Mutating a nanobody against the archaeal UPF0201 protein AOA66_0371

The target is the archaeal UPF0201 protein AOA66_0371, with this sequence: MDEVDVHVEVEVNPTEDPEKVRKAVENIFGSVEFEVKTHGRGSLLIAKSKGIDGLTKLYNLLRRERIRDAARGVLFDGLEEKSTVFYLNKQVAYAGRISFSKPVAESPLGPIKVQIRCDNPRELIEWLAPKTT

The starting nanobody, numbered sequentially like the target, is: QVQLVESGGGLVQPGGSLRLSCAASRSLTDDVLVGWYRQAPGKERESVASHLLEFLISYADSVKGRFTISRDNAKNTVYLQMNSLKPEDTAVYYCTTKDFPTGERSWGQGTQVTVSS

Folding the sequences together gives this model.
């Protein structure tokens, strides 16, 4: 039996407002526990949530934005044995929307890195982003 | 408005078993998370078990291996099979649903489970 864990990492660059970066994460994942660590000249926000409830906003954003087919591809591309990893554009997330990012260099401010862990990530992807038929 | 009605609670000796049922007034689909919470006197309500899909079932550590959540979507019913009951399991047990499309969570009125010699 499987438990879903969401782990989010995002850089807070020295020129950024940490509260805005926190809001970008909350816009996608809701109320989450945050931890701050020193990272280079700035900091790293780490957000964690436990349980499928943490995916409520993501579930609905994928449907409202009508991007499930694109999301499906990204989630399968990030598939590992017990997780899927994907990246979001930080500035778009602050606006309450979803734009998938590459791990490196799309934005000078860096992406939001998301890892969703569970025993059956393929089936989780099927639930989050089913084929639109 | 979703209505949830629990039944099956009662008094049971340590080591005994009970099966709780929860009748829902709405269709239970793959987008409805169902679960059981409990609240002992003087404590906060805590999650006991949740079920979305057969591969997405979760239990509190204190009940793993003893409790089993299940659902029958055709009957709009959620179950909690409680085995090897301990005095620590004494609480009011609440059925809950969360509808992912709306974000709405609903609660039942609760059913008392008392584990005592």
């Amino acid at each position: 039996m499987d438990e879903v864990d969401v782990h989010v990492e995002v850089e807070v660059n020295p020129t950024e407002d940490p509260e805005k970066v926190r809001k970008a994460v909350e816009n996608i994942f809701g109320s989450v526990e945050f931890e701050v660590k020193t990272h280079g000249r700035g900091s790293l926000l780490i957000a964690k949530s436990k349980g499928i409830d943490g995916l409520t906003k993501l579930y609905n954003l994928l449907r409202r934005e009508r991007i499930r087919d694109a999301a499906r591809g990204v989630l399968f591309d990030g598939l590992e044995e017990k997780s899927t990893v994907f990246y979001l554009n930080k500035q778009v997330a602050y606006a309450g929307r979803i734009s998938f990012s590459k791990p490196v260099a799309e934005s000078p401010l860096g992406p939001i890195k998301v890892q969703i862990r569970c025993d059956n990530p393929r089936e989780l992807i099927e639930w989050l982003a089913p084929k639109t038929t | 408005q979703v209505q949830l009605v629990e039944s099956g609670g009662g008094l049971v000796q340590p080591g005994g078993s009970l099966r709780l049922s929860c009748a829902a007034s709405r269709s239970l689909t793959d987008d409805v998370l169902v679960g059981w919470y409990r609240q002992a006197p003087g404590k906060e309500r805590e999650s006991v078990a949740s079920h979305l899909l057969e591969f997405l079932i979760s239990y509190a550590d204190s009940v793993k291996g003893r409790f089993t959540i299940s659902r029958d979507n055709a009957k709009n019913t959620v179950y909690l099979q409680m085995n090897s009951l301990k005095p620590e399991d004494t609480a009011v047990y609440y059925c809950t649903t969360k509808d992912f499309p709306t974000g709405e969570r609903s609660w039942g009125q609760g059913t008392q489970v008392t584990v005592s010699s």

All structures and binding outcomes here are computer predictions, not measurements.

The first variant pairs S58N with R105F. The binder's Ser58, in CDR2, only grazes the target's Asp2 and Glu3, while Arg105, in CDR3, forms a salt bridge with target Asp53. What the pair does to predicted binding is weaken it. The variant has no reliable pose to read contacts from. Phenylalanine cannot replace the charge pairing, which makes R105F a suspect, but the two effects can't be separated here.

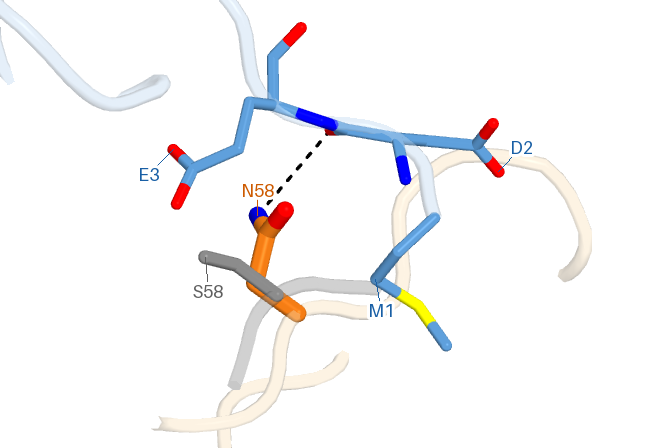
S58N near target Met1, Asp2 and Glu3, with the old side chain in gray, the new one in orange and the target's residues in blue. Dashes in these pictures mark polar contacts in a single prediction; the discussion ignores those that don't recur across predictions.

Next is R105Q alone, which changes that same partner of target Asp53. When it is introduced, the modelled complex is weaker than with the starting design. Again the binding mode is uncertain. Glutamine is long and polar but neutral, so the positive charge is probably what matters here.

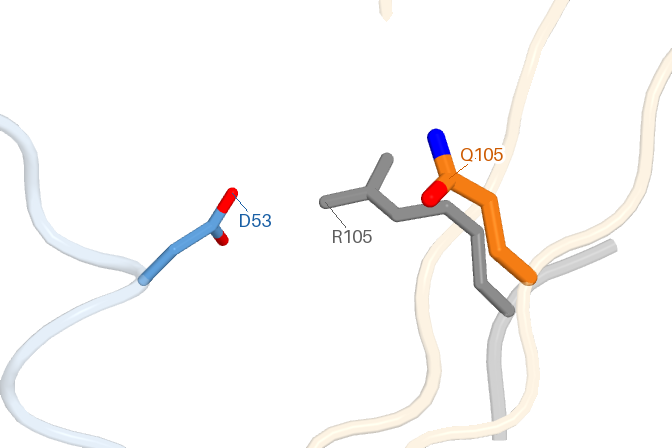
R105Q beside target Asp53.

D31F and F100W come together. The binder's Asp31, in CDR1, hydrogen bonds to target Tyr59 and lies against it. Phe100, in CDR3, packs against target Ile52, Thr56, Tyr59 and Trp127, and its backbone hydrogen bonds to Asn60. The predicted verdict is a probable impairment, and a large one. No convincing complex emerges. Tryptophan may be too bulky for that site, and Phe31 gives up a hydrogen bond, so either could be responsible.

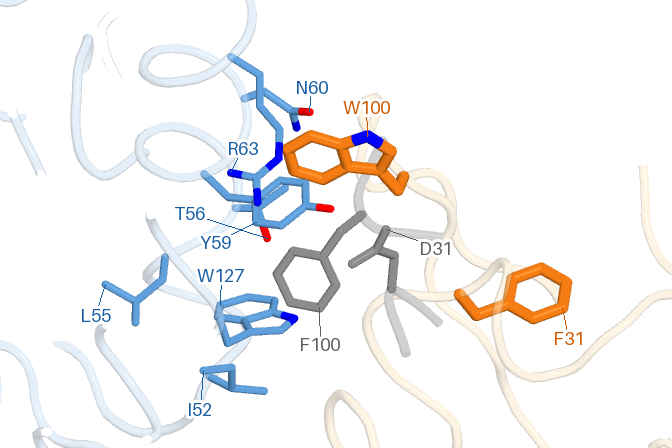
F100W and D31F laid onto the earlier design's pose, near target Ile52, Thr56, Tyr59, Asn60 and Trp127.

Another pair is L33P with Y59D. The binder's Leu33, in CDR1, rests on target Ile52, and the binder's own Tyr59, in CDR2, just brushes target Met1. The likely effect is that predicted binding gets much weaker. The model can't place this variant with confidence. Proline could distort the backbone as well as remove a hydrophobic contact, and aspartate adds negative charge near the target's acidic N-terminus. Neither explanation is tested separately.

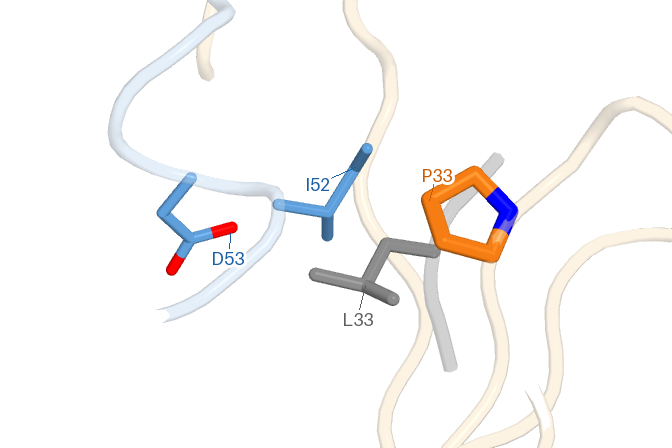
L33P near target Ile52 and Asp53.

L28I changes a CDR1 leucine that has no consistent contact with the target. Its computed effect on binding, judged against the best design so far, is a large reduction. There is no dependable pose, and the contacts don't explain the result. One guess is that isoleucine, which branches closer to the backbone, disturbs the shape of the loop.

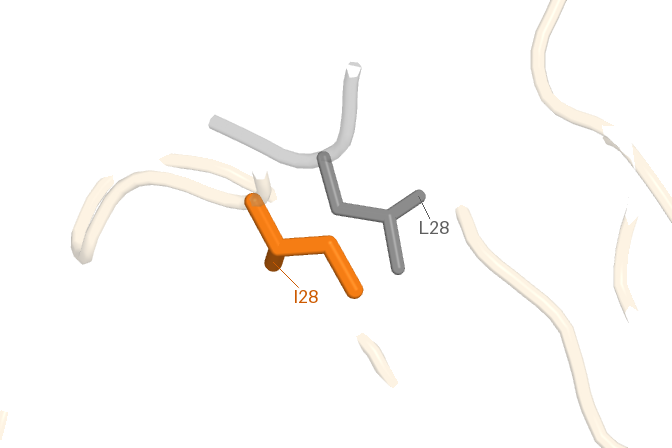
L28I, with no target residue close enough to draw.

S58K returns to the binder serine that skims target Asp2 and Glu3. What it does to predicted binding is leave it about as is, so the starting design stays. The lysine lies against Glu3 but forms no salt bridge, which may be why a positive charge beside acidic residues earns nothing.

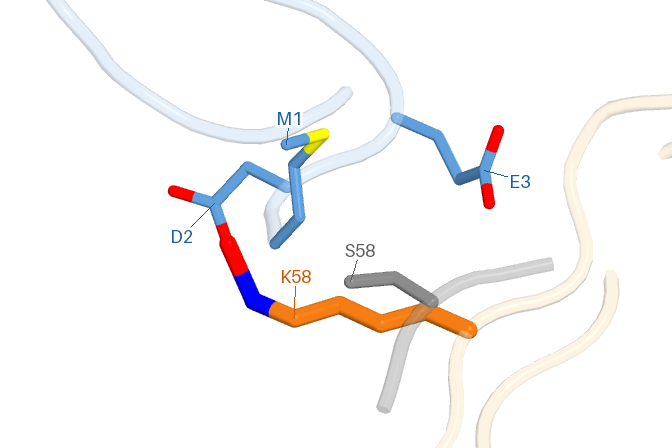
S58K beside target Met1, Asp2 and Glu3.

L52E alters a CDR2 leucine that packs against target Ile52 and Trp127. When it is introduced, the modelled complex is far weaker. No trustworthy pose is found. The likely problem is that a carboxylate is costly to bury against two hydrophobic side chains, particularly with target Asp53 nearby.

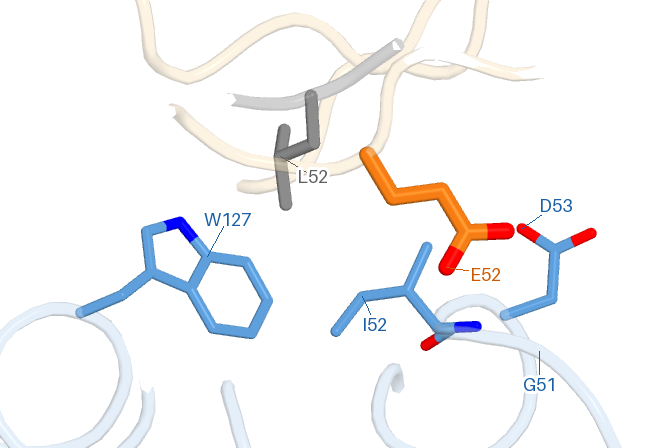
L52E laid onto the earlier design's pose, near target Gly51, Ile52, Asp53 and Trp127.

L56Y replaces a CDR2 leucine that makes only glancing contact with target Val4, Ile52 and Leu124. The prediction for this one is a probable improvement, and it becomes the best design so far. Tyr56 packs against Val4 and Ile52 and hydrogen bonds to target Glu3, while the binder's neighbouring Phe55 picks up contacts with target Ile52 and Trp127. Tyrosine seems to suit this mixed surface, offering a ring to the hydrophobic residues and a hydroxyl to the acid.

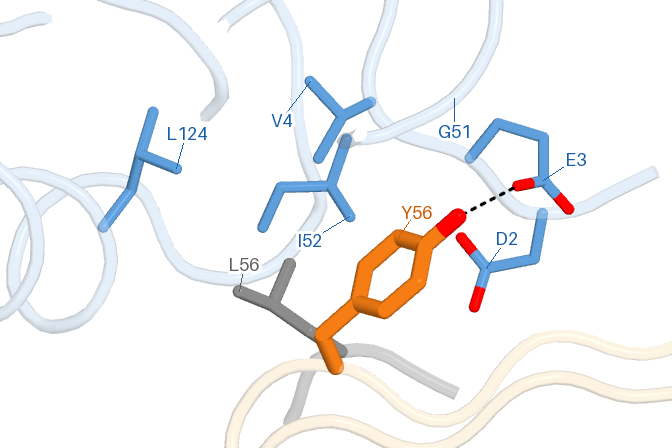
L56Y among target Asp2, Glu3, Val4, Ile52 and Leu124.

With Tyr56 in place, the following variant combines D31N and Y59H. The binder's Asp31 hydrogen bonds to target Tyr59, and the binder's Tyr59 still only skims target Met1. The likely effect is that modelled binding gets weaker. Asn31 keeps the hydrogen bond, and His59 has no stable contact. The binder's Phe55 and Tyr56 now touch Met1, and Phe55 leaves target Ile52 and Leu124. That lost hydrophobic packing may be the cost, though it can't be assigned to either mutation.

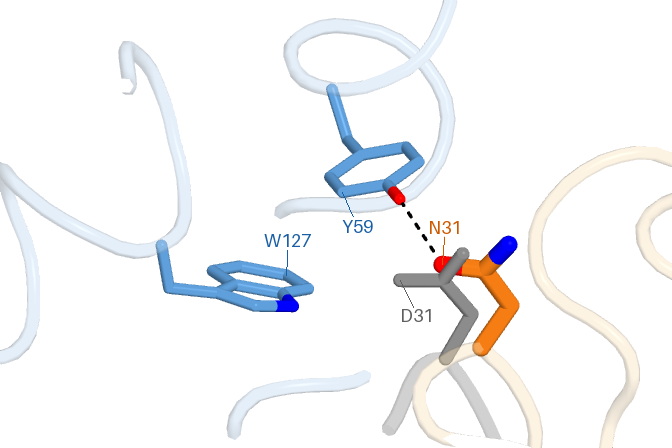
D31N beside target Tyr59 and Trp127.

S58T is also made on the L56Y design, where the binder's Ser58 hydrogen bonds to target Glu3. Its predicted effect on binding, judged against that design, is an improvement, so it is carried forward. Thr58 packs against Glu3 in place of the hydrogen bond. Lysine touched Glu3 too without helping, albeit before Tyr56 was present, so contact alone is a poor explanation. Perhaps the compact, branched threonine fits more neatly or steadies the strand.

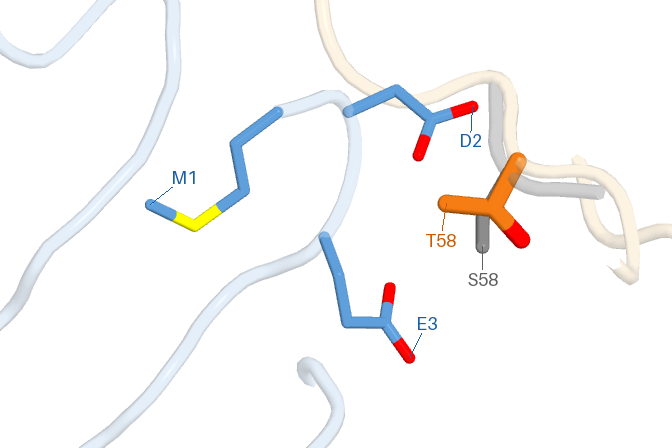
S58T beside target Met1, Asp2 and Glu3.

L52M and P101G arrive together. The binder's Leu52 sits against target Ile52 and Trp127, while Pro101, in CDR3, by now has only marginal contact with target Tyr59 and Asn60. What the pair does to computed binding is strengthen it, and both mutations join the best design so far. Met52 keeps the Trp127 contact but not the one with Ile52, and Gly101 stays marginal. The binder's Phe100 gains contact with target Asp53, while Asp31 loses its hydrogen bond to target Tyr59. Glycine might let CDR3 settle better, and methionine, unlike glutamate, keeps position 52 hydrophobic, but the credit can't be divided.

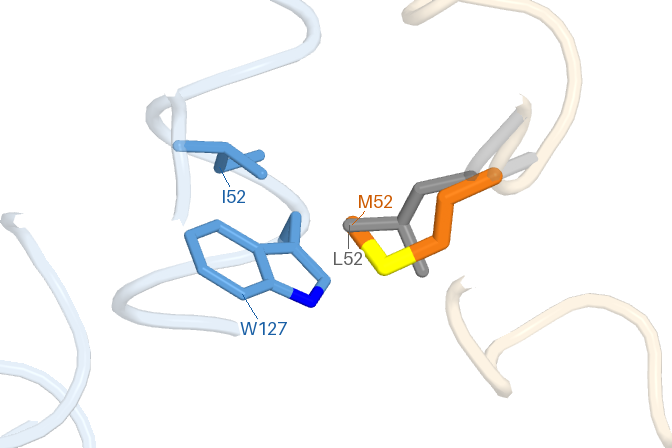
L52M beside target Ile52 and Trp127.

F100M changes the CDR3 ring that now touches target Ile52, Asp53, Thr56, Tyr59 and Trp127, with its backbone bonded to Asn60. When it is introduced, the predicted complex is much weaker. Met100 retains the backbone bond and the packing with Thr56, Tyr59 and Trp127, but misses Ile52 and Asp53. CDR2 contacts change too: Met52 regains target Ile52, Phe55 trades Ile52 and Leu124 for Met1, and Tyr56 loses Val4. A flexible chain apparently fills this site less well than a flat ring.

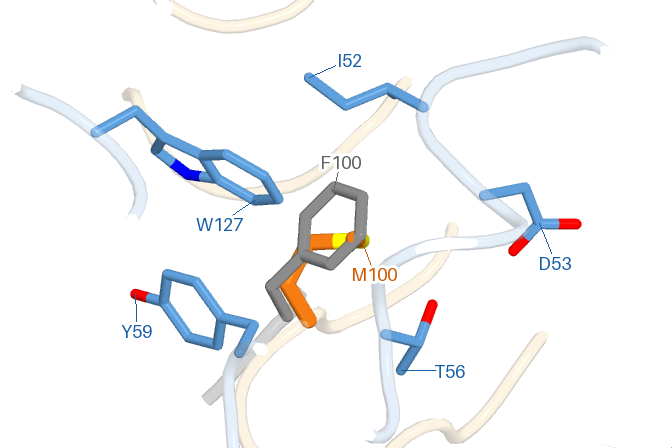
F100M among target Ile52, Asp53, Thr56, Tyr59 and Trp127.

Y56F removes the hydroxyl from the binder's Tyr56, which at this point hydrogen bonds to target Glu3 and the backbone of Ile52, and packs against Glu3, Val4 and Ile52. The model's verdict is a probable impairment, and a severe one. Phe56 still finds plenty to touch, namely target Asp2, Val4, Ile52, Glu123 and Leu124, but both hydrogen bonds are gone. The binder's Phe55 also loses target Ile52, Leu124 and Trp127. Since leucine does worse than tyrosine here as well, the hydroxyl probably anchors the ring and helps position its neighbour.

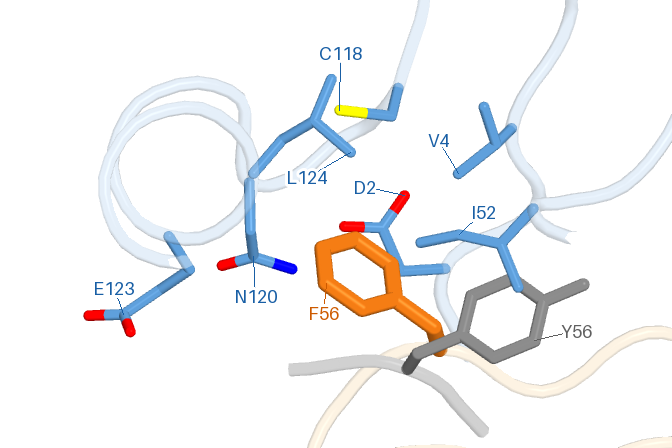
Y56F among target Asp2, Val4, Ile52, Glu123 and Leu124.

K98N replaces a CDR3 lysine that forms a salt bridge with target Asp53 and both hydrogen bonds to and lies along Thr56. The likely effect is that predicted binding gets far weaker. Asn98 manages a hydrogen bond to Asp53 but loses the charge pairing and all contact with Thr56. Together with R105Q, this suggests that neutral amides are poor substitutes for long, positive side chains around Asp53.

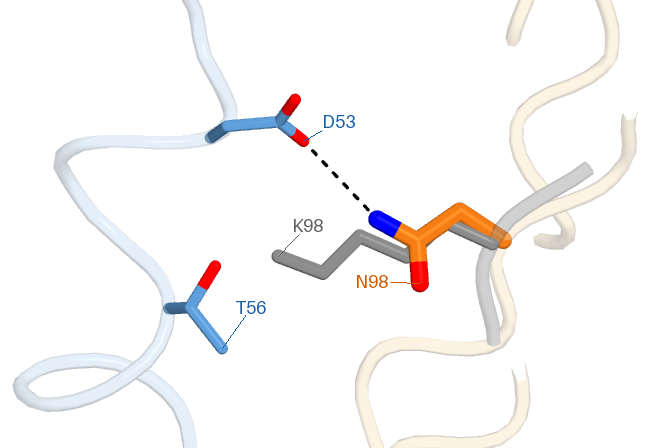
K98N beside target Asp53 and Thr56.

F100Y adds a hydroxyl to the binder ring that sits among target Ile52, Asp53, Thr56, Tyr59 and Trp127. Its computed effect on binding, judged against the best design so far, is a large reduction. Tyr100 keeps all those contacts and the backbone bond to Asn60, and even adds a hydrogen bond to Asp53. However, the binder's Lys98 loses target Thr56, Leu33 loses target Ile52, and Glu54 comes close to the like-charged target Glu123. Smaller gains by Met52 and Phe55 evidently don't compensate. The hydroxyl probably crowds a site that phenylalanine already fits, upsetting the contacts around it.

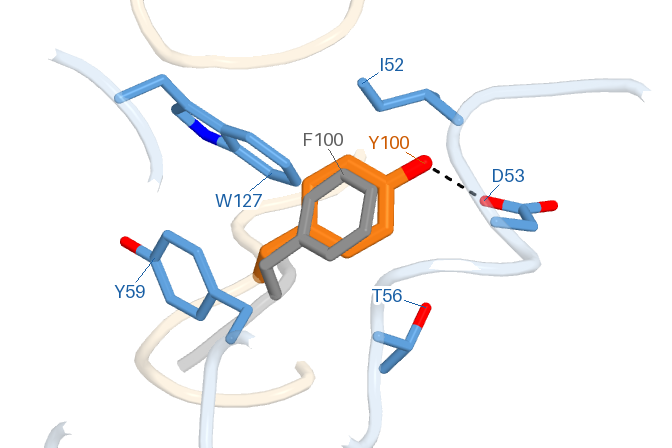
F100Y among target Ile52, Asp53, Thr56, Tyr59 and Trp127.

The best design overall carries L52M, L56Y, S58T and P101G. It is predicted to bind far better than the start, with moderate confidence in the modelled interface. Its sequence is: QVQLVESGGGLVQPGGSLRLSCAASRSLTDDVLVGWYRQAPGKERESVASHMLEFYITYADSVKGRFTISRDNAKNTVYLQMNSLKPEDTAVYYCTTKDFGTGERSWGQGTQVTVSS

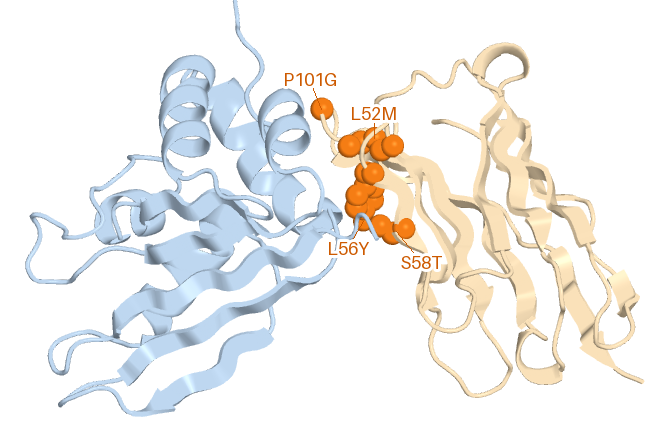
The whole final complex, with the target in pale blue, the binder in pale orange and the side chains that differ from the start as orange spheres.

For this target, the predictions favor covering the hydrophobic surface around Ile52 and Trp127 with binder Leu33, Met52, Leu53, Phe55 and Phe100. Position 100 does best as phenylalanine, ahead of both methionine and tyrosine. Beside that patch, they favor Lys98 and Arg105 as positive partners for target Asp53. Toward the target's N-terminus, they favor Tyr56, whose hydroxyl can reach Glu3 and the Ile52 backbone, with Thr58 alongside. Glycine at binder position 101 is supported only in combination with Met52.

The changes to avoid, by these predictions, are an acid at binder position 52, neutral residues at 98 or 105, and loss of the hydroxyl at 56. Leu28 is also best left alone, even though it has no steady contact with the target.